User: A target tyrosine sits at the center of the site this nanobody is modelled against. The target is a DUF1266 domain-containing protein from Bacillota.

Target: MSREELTKIIMDLFKTNKSVEAKLNLIFGGEDYGTTLLEKYKKRMYKIFNPSDIVRTGFSLEEAQRALSEFADICDSGRWYGDLALYFAECATDFTMCYGDINEKFYDVLGDAYHDAIVIAGKDEELYQLWKDRLEYILHEFSGFGWGMGDYITEEYYSLPWIEEE

Starting nanobody: EVQLQASGGGFVQPGGSLRLSCAASGSTISRYPVGWFRQAPGKEREFVSAIPAGPGGRSYYADSVKGRFTISRDNSKNTVYLQMNSLRAEDTATYYCAPFTIVDGQVEYDYWGQGTQVTVSS

Co-folded model of the target and the binder:
């Protein structure tokens, strides 16, 4: 494959695929691009969990999961993905406080997002410190909560290497 | 199971105001998201407004009442209110309040108590 053929393929992918465009911009655009993209996805996530008329339109967990997975494809399991996964869990926590118990699938998905944030924070103490209040908010709100979430969130939080073992 | 009772209806002239109350008996209303509905004779029950249980939650309004109606919660009085301003003849209906839940992504209502009649006429 010639250099010209490869360049054309790359340019065609960049022009026709938002995910490829975002990933390349994140690689070369630095922290400012990553922060801007993260805030765009947080606004989308917020709107999904806070629809203008939940009675008429309902709530779609699938749309929230799609937003998270799209961002994951762009960011790999890095700091920006972890921040959005934690934000997903925060939005779902607030949703629970507003509307009560939802269902098992909802809490499995919330727990998975929290787990992803915990894993990432476990590899980087500075990220843990940055996210500490957000992680502890979810821990506090699910204390004593059913569906196994109280125990699960507690086990996840206290699995972090930065938490005192003794 | 919470039981909710709507009250405060009456006769009012077009352009007037009424405040409806939704009171819980034997339970704490602060734990429940609450919806208001109305039904005119021969028509289907229609959504009016809803208020979530937790702080920071957003209240919801049907397009036909936005800007005229305000839903609020007073936990010290164990009551949810619907302030209705700029009333029109088409607001004439029996008004009901009910707790609701989210089932499979959709709002579901557990039961309906007796309503309170609102009549807007000159």
């Amino acid at each position: 494959m010639s250099r010209e053929e490869l360049t054309k393929i790359i340019m065609d992918l960049f022009k026709t695929n938002k995910s490829v465009e975002a990933k390349l911009n994140l690689i070369f655009g630095g922290e400012d691009y990553g922060t801007t993209l993260l805030e765009k996805y947080k606004k989308r996530m917020y709107k999904i969990f806070n629809p203008s008329d939940i009675v008429r339109t309902g709530f779609s967990l699938e749309e929230a999961q799609r937003a998270l997975s799209e961002f994951a494809d762009i960011c790999d399991s890095g700091r920006w993905y972890g921040d959005l996964a934690l934000y997903f869990a925060e939005c779902a926590t607030d949703f629970t406080m507003c509307y009560g118990d939802i269902n098992e699938k909802f809490y499995d998905v919330l727990g998975d997002a929290y787990h992803d944030a915990i894993v990432i924070a476990g590899k980087d103490e500075e990220l843990y410190q940055l996210w500490k209040d957000r992680l502890e908010y979810i821990l506090h709100e699910f204390s004593g909560f059913g569906w196994g979430m109280g125990d699960y969130i507690t086990e996840e939080y206290y699995s972090l290497p930065w938490i005192e073992e003794e | 199971e919470v039981q909710l009772q709507a009250s405060g209806g009456g006769f009012v002239q077009p352009g007037g105001s009424l405040r409806l109350s939704c009171a819980a008996s034997g339970s704490t209303i602060s734990r429940y998201p609450v919806g208001w509905f109305r039904q005119a004779p021969g028509k289907e029950r229609e959504f009016v407004s809803a208020i979530p249980a937790g702080p920071g939650g957003r209240s919801y309004y049907a397009d036909s009442v936005k800007g005229r109606f305000t839903i609020s919660r007073d936990n010290s009085k164990n009551t949810v209110y619907l302030q209705m301003n700029s009333l029109r003849a088409e607001d004439t209906a029996t008004y009901y309040c009910a707790p609701f839940t989210i089932v499979d992504g959709q709002v579901e209502y557990d039961y309906w108590g007796q309503g309170t009649q609102v009549t807007v006429s000159s």

What surrounds that tyrosine?

Reply: Target Y99 meets binder P33, P52, Y60, F100 and I102. Numbering runs sequentially along each chain, and residues are the binder's unless I assign them to the target. All structures and effects come from computation, not experiment.

User: Is P52M+I102R bad news for binding?

Reply: Yes, predicted binding falls. P52 in CDR2 rests against target C98 and Y99, and I102 in CDR3 against target I54, F95 and Y99. The mutant has no reliable placement. A charge may suit that greasy patch poorly, but neither mutation is isolated.

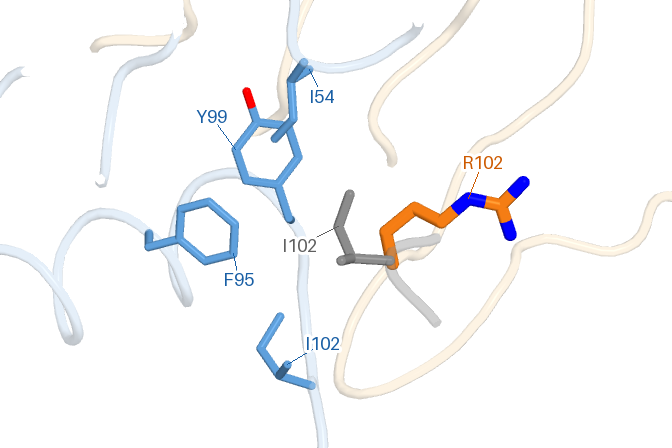
I102R overlaid on the earlier pose, old side chain gray and new orange, with target I54, F95, Y99 and I102 in blue. Here and below, any dashes link polar atoms that lie close in one sampled model; the text counts only contacts that most of the models share.

User: True or false: T101R favors binding.

Reply: True, as predicted, and this design becomes the current lead. Neither side chain at this CDR3 position steadily touches the target, and G54 loses a backbone hydrogen bond to target M97, so contacts don't explain the gain.

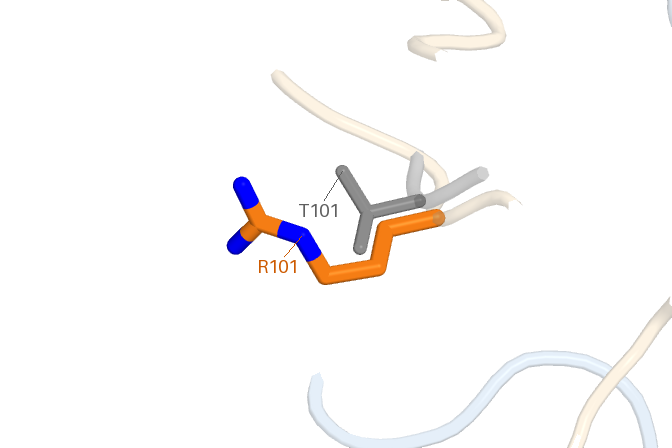
T101R, with no target residue close enough to draw.

User: Should R58L be avoided?

Reply: Yes, modelled binding drops. R58 in CDR2 only grazes target N50, P51 and S52, yet with leucine the pose becomes uncertain. This mostly polar edge may suit a hydrocarbon poorly.

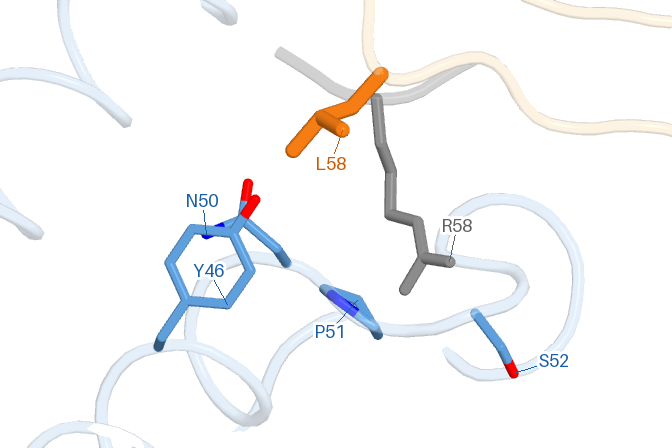
R58L overlaid on the earlier pose, beside target Y46, N50, P51 and S52.

User: Evaluate the effect of R58E on affinity.

Reply: Predicted affinity decreases sharply, and no dependable pose remains. Reversing the charge could repel target D53, though arginine's light contacts don't establish that.

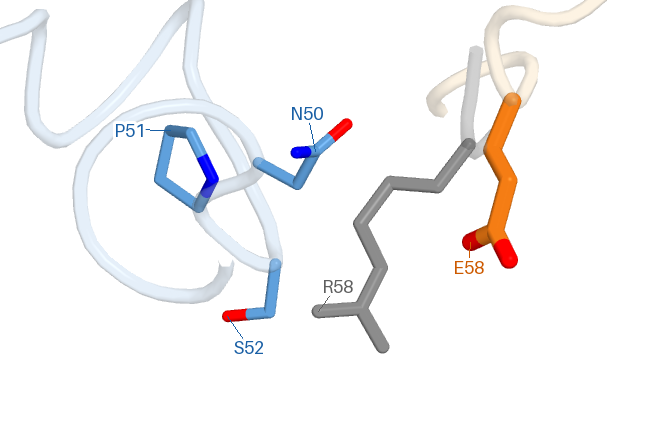
R58E beside target N50, P51 and S52.

User: Is P33H+R58N bad news?

Reply: Yes, very bad for expected binding. P33 in CDR1 lies against target Y99, and the mutant cannot be placed with confidence. Histidine may crowd the tyrosine, but replacing R58 alone already hurts in two designs.

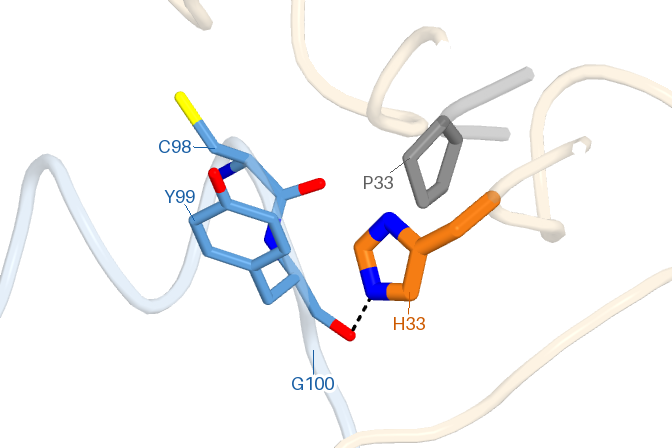
P33H with target C98, Y99 and G100.

User: True or false: G54R+G57A favors binding.

Reply: True in the prediction, and both CDR2 mutations join the current lead. G54 only brushes target M97, whereas R54 lies along target D94, M97 and C98, forming a salt bridge to the aspartate and a backbone hydrogen bond to the methionine. Position 57 still just skims target C98, and V107 loses contact with target I54. Arginine looks the likelier contributor, but it isn't tested alone.

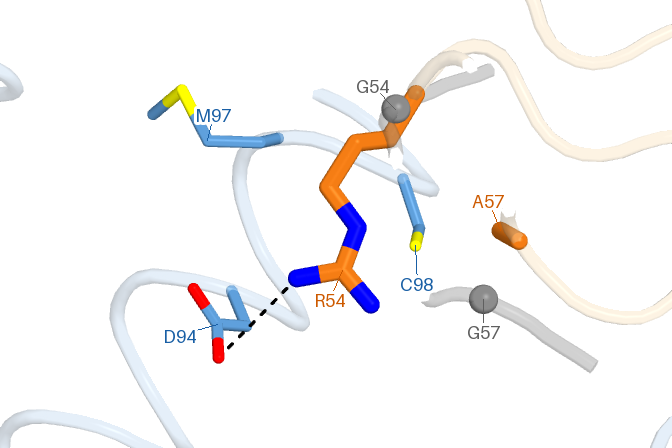
G54R+G57A with target D94, M97 and C98.

User: Should P52V+R54G be avoided?

Reply: Not necessarily; it is predicted to be about neutral, so the current lead stays. Valine keeps proline's contacts with target C98 and Y99. Glycine gives up arginine's packing and bonds, and R58 loses a hydrogen bond to target P51. Either those interactions matter less than they appear to, or valine compensates.

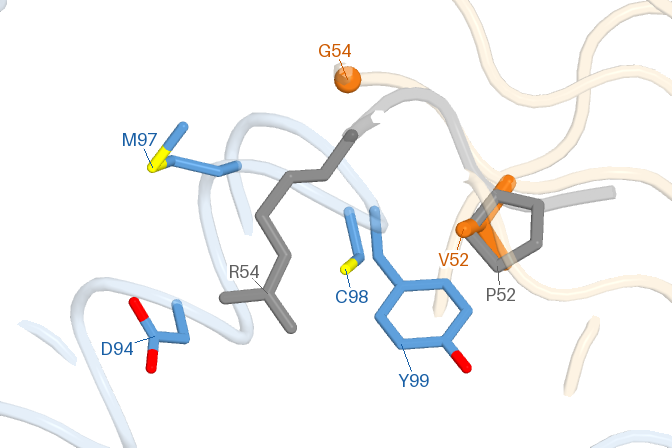
P52V+R54G with target D94, M97, C98 and Y99.

User: Evaluate P33N+A53I.

Reply: Computed affinity increases, and both carry forward. N33 keeps proline's contact with target Y99 and adds a hydrogen bond to its backbone, which proline cannot donate. I53 retains the backbone bond to target C98 while its packing moves from that cysteine to the tyrosine. A closer fit around the tyrosine may explain the gain, though neighbors shift too: R54's backbone bond moves from target M97 to C98, Y60 trades target S52 for V55, and F100 leaves target Y99.

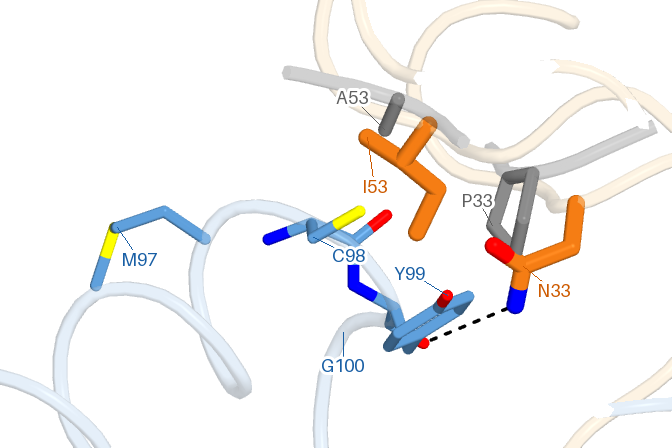
P33N+A53I with target M97, C98, Y99 and G100.

User: Is F100W+D110G bad news?

Reply: No, it's good news for predicted binding, and both CDR3 mutations enter the current lead. W100 reaches target Y99, plausibly through its larger ring, while position 110 has no stable contact either way. I102 gains packing against target I54, and D104 a hydrogen bond to target N103, while I53 loses target Y99 and V107 loses target V55. The credit belongs to the pair.

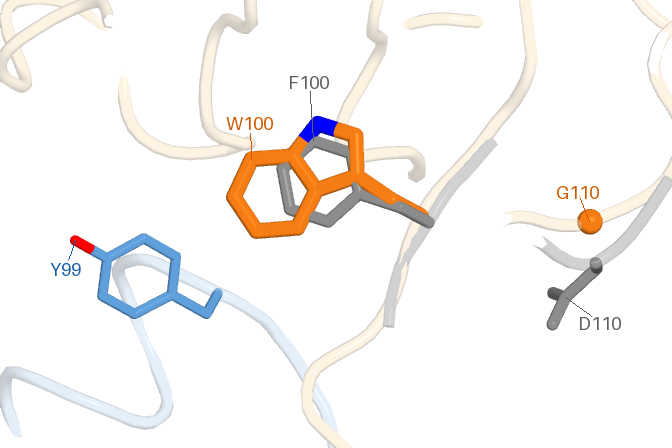
F100W+D110G with target Y99.

User: True or false: R58H+I102T favors binding.

Reply: False; it is expected to disfavor binding. Histidine loses arginine's hydrogen bonds to the backbone of target P51 and S52. The smaller, more polar threonine keeps target F95 and Y99 but misses target I54. W100 picks up target V55 and D104 switches from target N103 to L61, apparently without making up the difference.

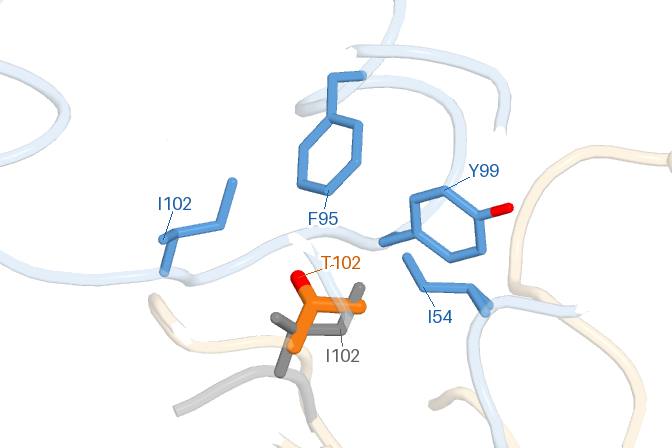
I102T with target I54, F95, Y99 and I102.

User: Should I53A+P55R be avoided?

Reply: Yes, predicted binding drops steeply, leaving no trustworthy pose. I53 bonds to target C98 through its backbone, as alanine does in earlier designs, and P55 has no lasting contact. Proline may help shape CDR2, but the contacts don't settle the cause.

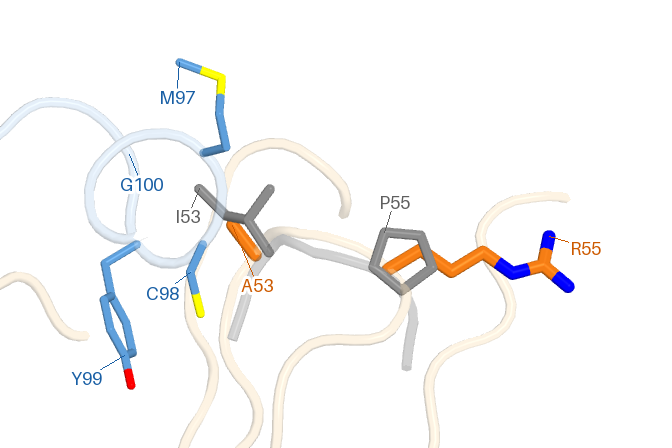
I53A+P55R with target M97, C98, Y99 and G100.

User: Evaluate T28P.

Reply: There is no discernible effect on modelled affinity, and it isn't kept. Neither threonine nor proline at this CDR1 position engages the target steadily.

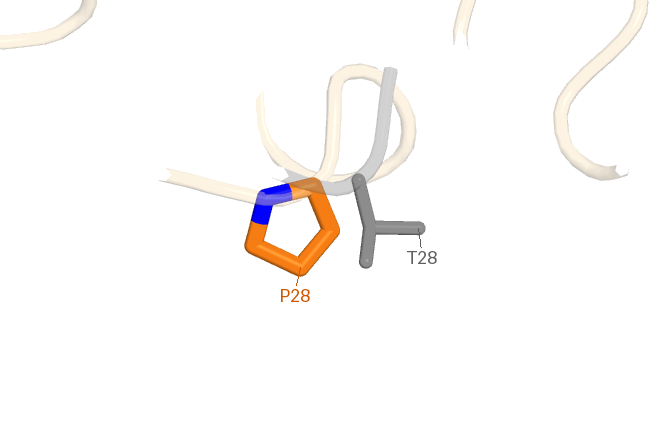
T28P, with no target residue near enough to show.

User: Is I102M+G105V bad news?

Reply: Yes, computed binding weakens. Methionine keeps target I54 and F95 but exchanges target Y99 for the target's own I102. V105 in CDR3 loses glycine's backbone hydrogen bond to target F59, perhaps because a branched side chain restricts the loop. I53 regains target Y99 and V107 regains target V55, seemingly too little to compensate.

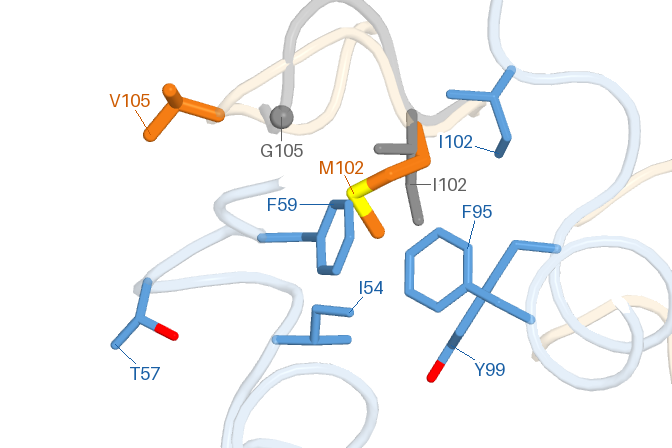
I102M+G105V with target I54, T57, F59, F95, Y99 and I102.

User: True or false: R58K+G105D favors binding.

Reply: False; predicted binding is about the same, and the current lead stands. Lysine keeps the backbone bond to target S52 but not P51. D105 preserves the bond to target F59, nestles against target F59 and S60, and bonds to the backbone of target L61. V107 recovers target V55 while D104 loses target N103, so gains and losses may cancel.

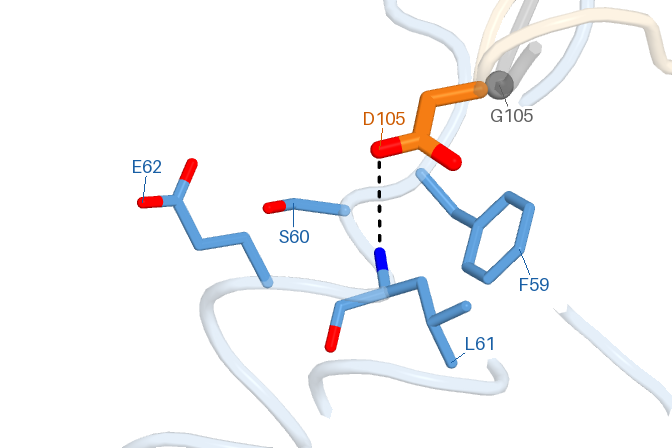
G105D with target F59, S60, L61 and E62.

User: Should N33R+I102M be avoided?

Reply: Yes, expected binding falls heavily. Both original residues touch target Y99, and the mutant has no convincing placement. Arginine may be too long to replace asparagine's close hydrogen bond, though methionine may share the blame.

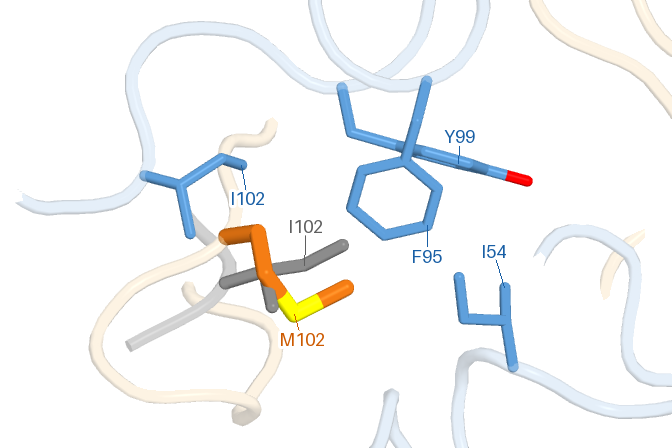
I102M with target I54, F95, Y99 and I102.

User: Evaluate P52Q+I53V.

Reply: Predicted affinity decreases greatly. P52 sits against target C98 and Y99, and I53 holds that cysteine's backbone; the new pose is too uncertain to read. Longer, polar glutamine may fit badly where proline and valine both pack, but its effect isn't separated from I53V.

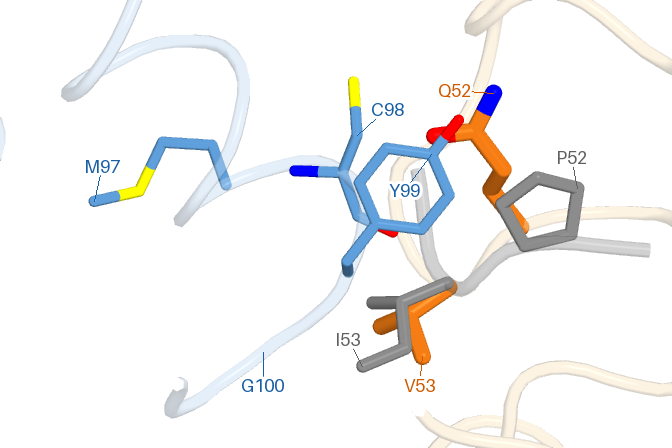
P52Q+I53V with target M97, C98, Y99 and G100.

User: Which design comes out best?

Reply: The one carrying P33N+A53I+G54R+G57A+F100W+T101R+D110G. It is predicted to bind far better than the start, with moderate confidence in its interface.

Final nanobody: EVQLQASGGGFVQPGGSLRLSCAASGSTISRYNVGWFRQAPGKEREFVSAIPIRPGARSYYADSVKGRFTISRDNSKNTVYLQMNSLRAEDTATYYCAPWRIVDGQVEYGYWGQGTQVTVSS

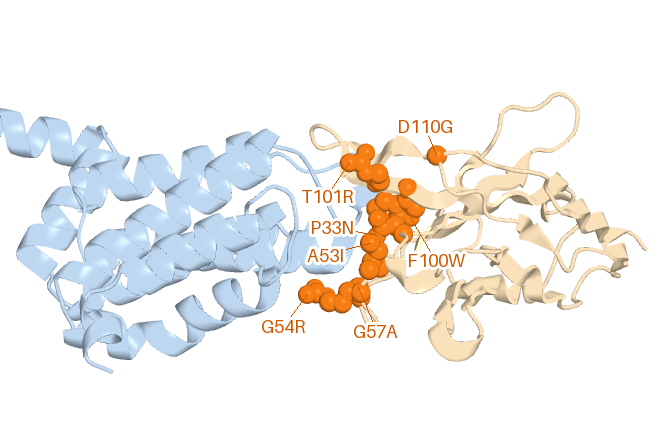
The final complex, target pale blue and binder pale orange, with side chains that differ from the start as orange spheres.

User: What does this target want from a binder?

Reply: The predictions favor enclosing target Y99 with a small hydrogen-bonding side chain at 33, a compact nonpolar one at 52, tyrosine at 60 and a large aromatic at 100. Isoleucine at 102 links that tyrosine to target I54 and F95, while framework F47 and Y60 cover target V55.

They also favor backbone bonds from 53 and 54 to target C98, and from 105 to target F59, which glycine and aspartate both allow. Position 58 does best with a long, positive side chain reaching the backbone around target S52. R101 helps for unexplained reasons, and R54's salt bridge is absent from the final model.

The predictions argue against leucine or glutamate at 58. Less certainly, since these mutations come in pairs, they discourage replacing I102 or P55, histidine or arginine at 33, long side chains at 52, and valine at 105.